# Designing a minibinder against a GntR family transcriptional regulator

Target sequence: MSVVDAVRADIVQGVLQPGTRITEAALAERYGVSRVPVREALRGLEAEGFVESRPNVGSRVAEIPFDEADDLFAVREALEISTARRAAGRARARFGGGGGEGGGAGATAGGADDDWHRVRQSLEQLLDEGDAAVVAGDLDRLVDLNERFHIGIAELSRSRTLATLLRQLSRKIEWLYALDEFSRGKRLWPDHRVILAAIDAGDADRAAELMGRHVRESRVGYLGRTAPAEVVEQLRAAPVPTAGGAA

Starting binder sequence: MTEELKKLFRHANRAQYISKQVIKNAREVVGTGDSEATRRRKRELSGLLKEQREILLKLLAEIEATGLSEEKFDQFEDLKDDIIDLEEKL

The target is a GntR family transcriptional regulator, and the binder is a helical protein of 90 residues. Binder helix 1 runs from the target's Q13 to P18 segment, past D140 and L179, to R225 and T226. Binder helix 2 faces the target's E181 to S183 and the stretch from G224 to R236.

All structures and outcomes here are computed rather than measured, so read every effect on binding as a prediction. Each round makes substitutions in the parent sequence, the best binder up to that point.

## The helix 1 face

Round 1. What happens with F to W at position 9 and Q to K at position 52?

Result: Predicted binding is much weaker, and the parent sequence stays. Binder F9 rests against target V15, while binder Q52 only grazes target E181 and R225. The variant cannot be placed reliably, so its contacts are unknown and neither substitution can be singled out.

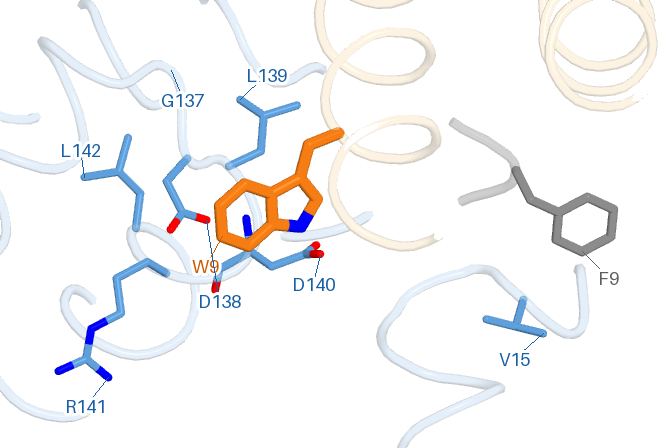
F to W at position 9 on the parent's pose, with the old side chain gray, the new one orange and target residues, including V15 and D140, blue. Each close-up shows one of several predicted models, with close polar atoms joined by dashes; the discussion ignores those that don't recur across predictions.

Round 2. How does I to N at position 18 fare?

Result: It comes out far behind in the prediction and is dropped. Binder I18 lies against target L179 and R225, and no dependable complex emerges with asparagine. The two side chains are similar in size, which suggests that the cost comes from putting a polar amide in a nonpolar contact.

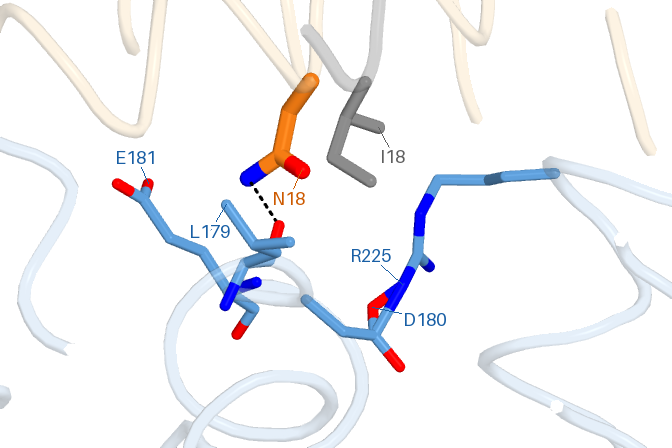
I to N at position 18, beside target L179, D180, E181 and R225.

## The surface from target G224 to R236

Round 3. What follows from N to F at position 25 and R to F at position 41?

Result: The pair is far inferior by the score and is not kept. Binder N25 hydrogen bonds to the target backbone at R225 and A227, and binder R41 does so at G224 and A227. Phenylalanine side chains cannot make these bonds, a plausible cause, although the variant's placement is too uncertain to check.

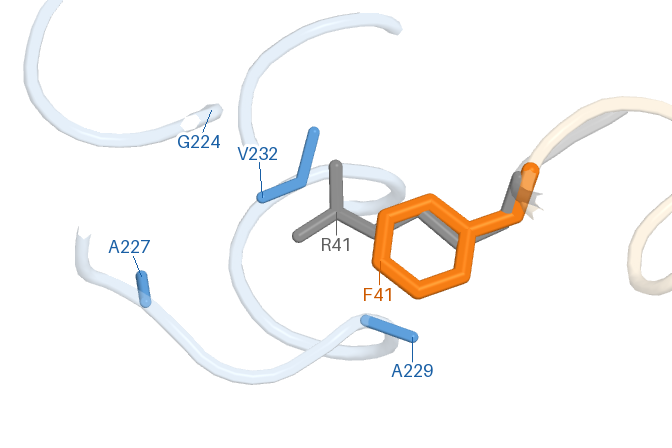
R to F at position 41, overlaid on the parent's pose near target G224, A227, A229 and V232.

Round 4. What about R to E at position 10, R to M at 41, E to V at 44 and Q to Y at 52?

Result: The set is predicted to be very harmful, so the parent sequence stands. Binder R10 forms a salt bridge with target D140, and binder E44 forms one with target R236. The substitutions remove both charge pairings, along with the hydrogen bonding group of binder R41. Any of these could matter, and there is no trustworthy new pose to consult.

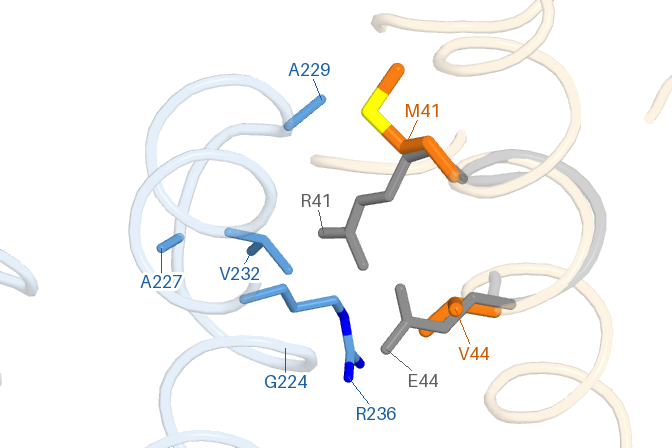
R to M at position 41 and E to V at position 44 on the parent's pose, with target G224, A227, A229 and R236.

Round 5. What does L to F at position 48 do?

Result: Predicted binding is stronger, and F48 enters the parent sequence. Leucine touches target R225, whereas phenylalanine reaches both G224 and R225. Binder R14 also gains contact with target Q13. Glycine leaves its backbone exposed, so a broad, flat ring probably covers this patch better.

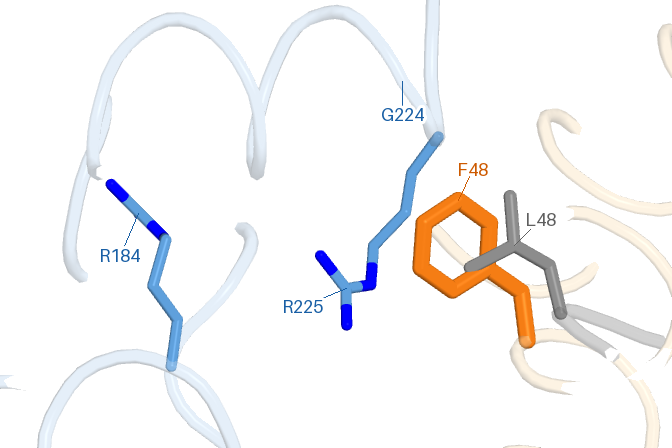
L to F at position 48, with target R184, G224 and R225.

## The patch between target L179 and T226

Round 6. How do I to F at position 18, G to E at 47, R to G at 53 and I to E at 55 perform together?

Result: They fall far behind in the prediction and are discarded. In this parent, binder I18 meets target L179 and D180, and F18 adds target Y222, R225 and T226. Binder E55 still touches target F182, while positions 47 and 53 have no lasting contact before or after. Binder R14, however, loses its packing with target Q13 and its salt bridge to E181. A charge against F182, a helix loosened by glycine or an oversized ring could each outweigh the wider contact.

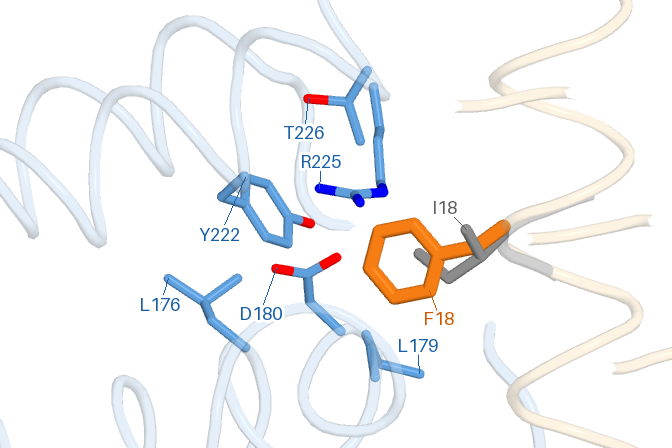
I to F at position 18, among target L179, D180, Y222, R225 and T226.

Round 7. What is the effect of I to M at position 18 with T to S at position 66?

Result: The pair is superior by the score, and both carry forward. Binder M18 keeps target L179 and D180 and extends to Y222, R225 and T226, though binder N25 loses its hydrogen bond to target A227. Position 66 does not engage the target in either form, making methionine the likelier contributor, but it is not tested alone. It reaches the same residues as phenylalanine, and its flexible chain may fit them more easily.

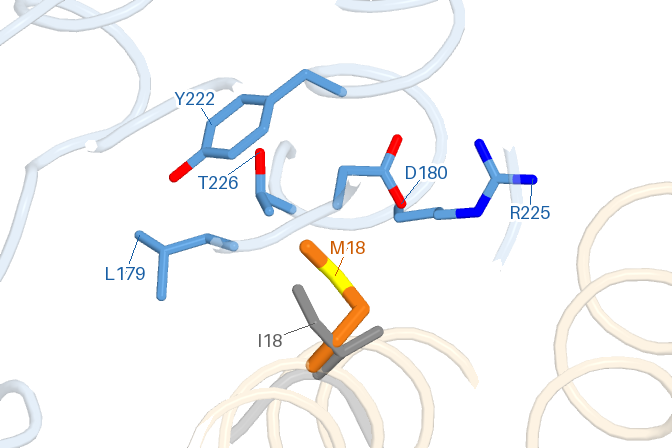
I to M at position 18, among target L179, D180, Y222, R225 and T226.

Round 8. What comes of K to N at position 7, N to T at 13, V to D at 22 and R to Q at 41?

Result: Predicted binding weakens greatly, and the parent sequence is unchanged. Binder K7 pairs with target D138, binder N13 bonds to the backbone of target G14, and binder V22 leans on target R225. Binder R41 reaches the target backbone at G224 and A227, which glutamine may be too short to do. With no settled pose for the variant, the cause stays open.

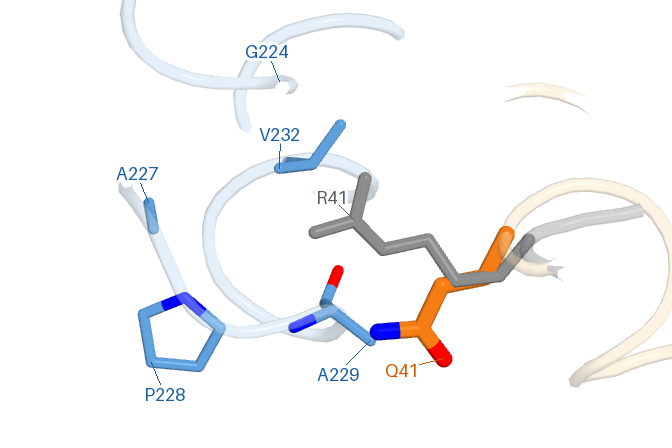
R to Q at position 41, superimposed on the parent's pose beside target G224, A227, P228 and A229.

## The helix 2 face and its margins

Round 9. How does the binder respond to A to E at position 37, L to I at 45, F to E at 48 and I to E at 55?

Result: This variant is far inferior by the score and is set aside. Binder A37 has no stable contact, and L45 just brushes target G224. Binder F48 covers target G224 and R225, and binder I55 meets target F182. Putting charges at these two nonpolar contacts is a likely cost, but no reliable complex is available to confirm it.

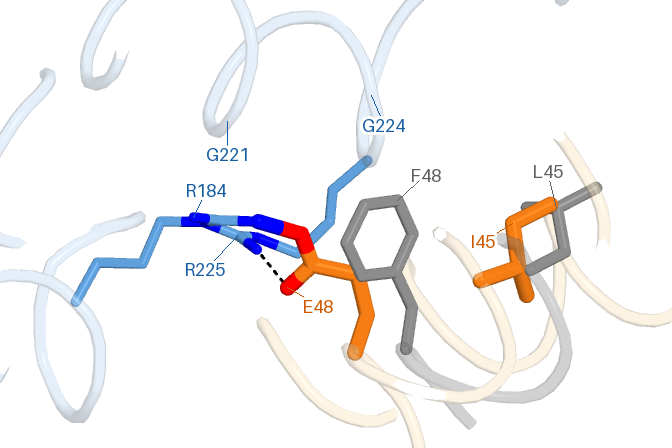
F to E at position 48 and L to I at position 45, near target R184, G221, G224 and R225.

Round 10. What happens with T to N at position 38, Q to R at 52, D to R at 74 and E to Q at 77?

Result: The set is predicted to be helpful, and all four join the parent sequence. None of these positions holds a consistent target contact before or after, although binder F9 regains its contact with target V15. The contacts do not readily explain the gain. The binder becomes more positive, which might suit the acidic residues around the site.

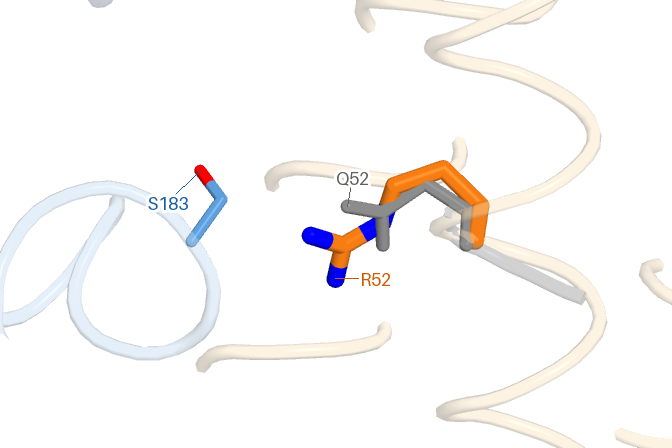
Q to R at position 52, with target S183.

Round 11. What about I to V at position 55 with K to I at position 72?

Result: The variant comes out behind in the prediction and is not adopted. Binder I55 sits against target F182, whereas the shorter valine only skims E181. Binder position 72 loses a faint contact with target Q17. A salt bridge to target E181 passes from binder R14 to binder R52, and packing is lost between binder F9 and target V15 and between binder R14 and target Q13. Shorter reach at 55 may contribute, but the substitutions are not separated.

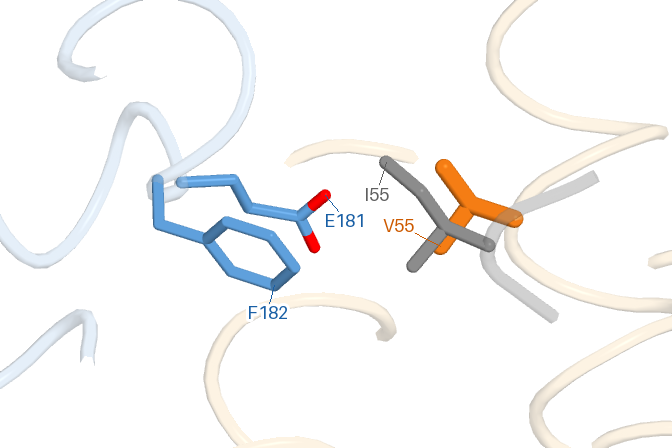
I to V at position 55, beside target E181 and F182.

Round 12. What does L to E at position 45 do?

Result: It is predicted to be very harmful, so leucine remains. Binder L45 makes only glancing contact with target G224, and glutamate makes none that persists. Nearby, binder R41 loses its hydrogen bonds to target G224 and A227, and binder N25 loses its bond to target T226. A salt bridge gained between binder K7 and target D138 does not compensate. Leucine seems to help hold its bonding neighbors in place.

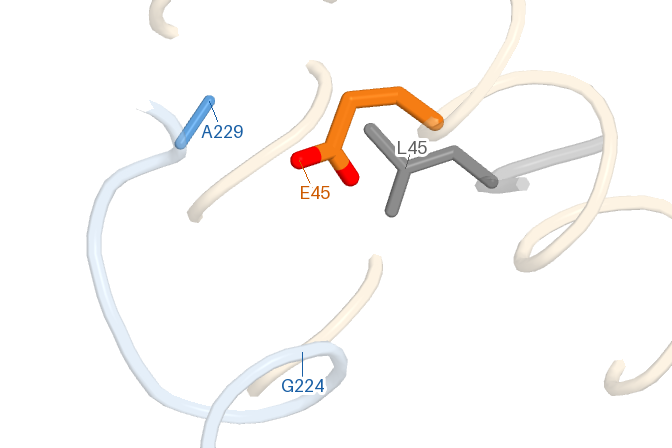
L to E at position 45, with target G224 and A229.

## Around target R225, T226 and the adjoining loop

Round 13. How does Q to V at position 21 fare?

Result: Predicted binding is weaker, and glutamine stays. Both side chains touch target T226, so the contacts leave the difference unexplained. Valine's lower preference for helices is one possibility.

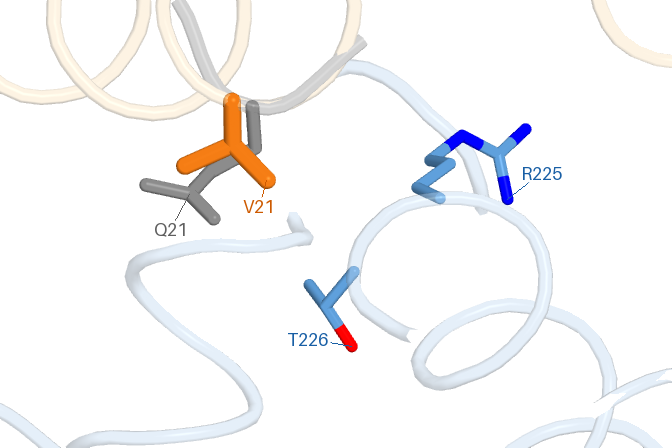
Q to V at position 21, beside target R225 and T226.

Round 14. What follows from A to R at position 15, Y to L at 17, N to H at 25 and E to D at 44?

Result: By the score the combination is far inferior, and none of it is kept. Binder A15 lies at the edge of target F182, and binder Y17 covers target P18 and L179. Binder N25 bonds to the target backbone at R225 and T226, while binder E44 pairs with target R236. Crowding at 15 or altered shape and reach elsewhere could be responsible, but the variant's position on the target is unresolved.

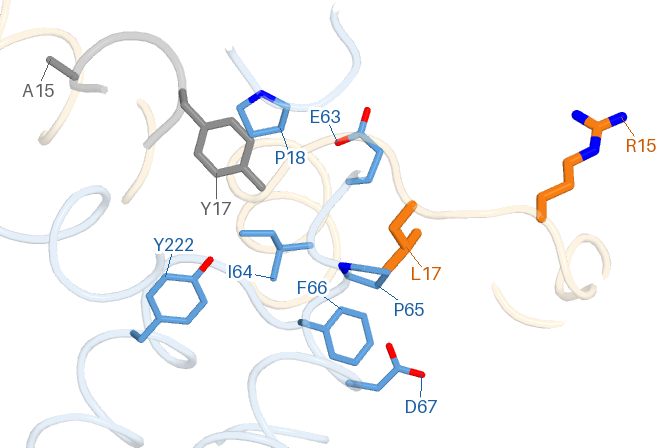
Y to L at position 17 and A to R at position 15 on the parent's pose, with target P18, I64 and Y222 among those drawn.

Round 15. What is the effect of M to I at position 18, V to M at 29, F to E at 48 and I to N at 55?

Result: The prediction puts this variant far behind, and the parent sequence holds. Binder position 18 retreats from its broad patch to target L179 alone. Binder E48 gives up target G224 and forms a salt bridge with R225, while binder E51 loses its own bridge to that arginine. Position 29 still grazes target A229, and position 55 still meets target F182. The set appears to sacrifice nonpolar packing while merely exchanging one salt bridge for another.

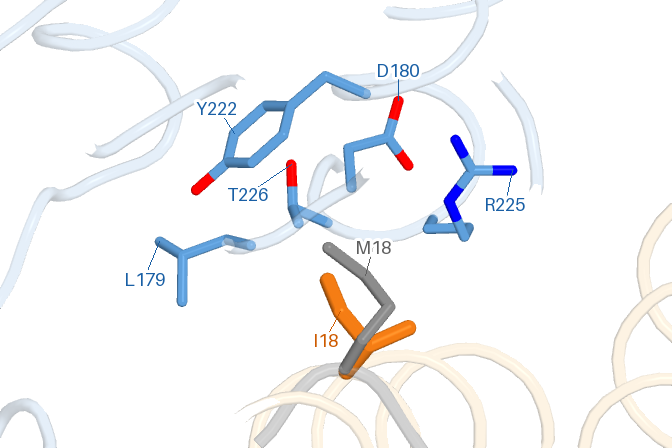
M to I at position 18, among target L179, D180, Y222, R225 and T226.

Round 16. What does R to V at position 41 do?

Result: Predicted binding is much weaker, so arginine is retained. Valine still touches target A229 but cannot hydrogen bond to the backbone of G224 and A227, and binder N25 also loses its bond to target T226. This single substitution suggests that arginine's long reach and hydrogen bond donors matter beyond its packing.

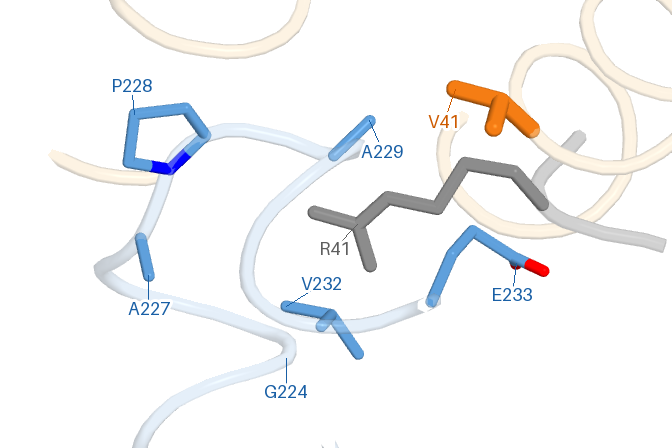
R to V at position 41, near target G224, A227, P228 and A229.

## The interface as a whole

The best design is the parent sequence established in round 10, which is far superior to the start by the score and has a confidently modelled interface. It carries I to M at position 18, T to N at 38, L to F at 48, Q to R at 52, T to S at 66, D to R at 74 and E to Q at 77.

Final binder sequence: MTEELKKLFRHANRAQYMSKQVIKNAREVVGTGDSEANRRRKRELSGFLKERREILLKLLAEIEASGLSEEKFRQFQDLKDDIIDLEEKL

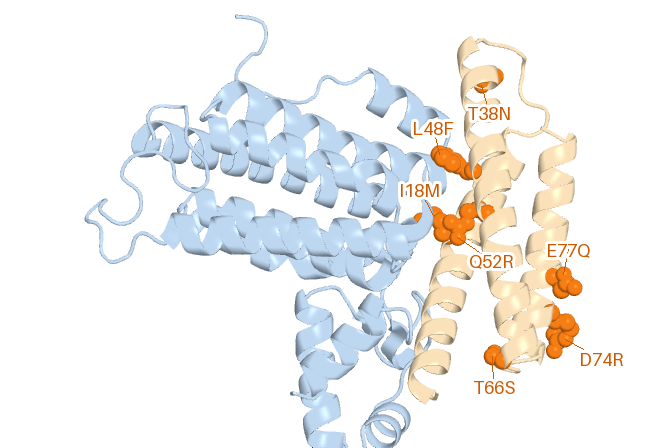
The whole final complex, with the target pale blue, the binder pale orange and side chains that differ from the start as orange spheres.

The predictions favor a nonpolar center on the binder: flexible methionine at 18 between target L179 and T226, an aromatic ring at 48 over target G224 and R225, and probably isoleucine at 55 against target F182. Beside this center, they favor arginine at 41 bonding to the target backbone, with leucine at 45 and glutamine at 21.

The favored design also keeps hydrogen bonds from binder N13 and N25 to the target backbone, along with aromatic contacts from binder F9 and Y17. Binder R10, R14 and R40 pair with target acids, and binder E44 and E51 with target arginines, though none of these positions is tested alone.

The predictions disfavor asparagine at 18, valine at 21 or 41, and glutamate at 45. Sets that put glutamate at 48 or 55 also fare poorly. An added contact or salt bridge is worth judging by what happens to its neighbors, especially the hydrogen bonds to the target backbone from G224 to A227.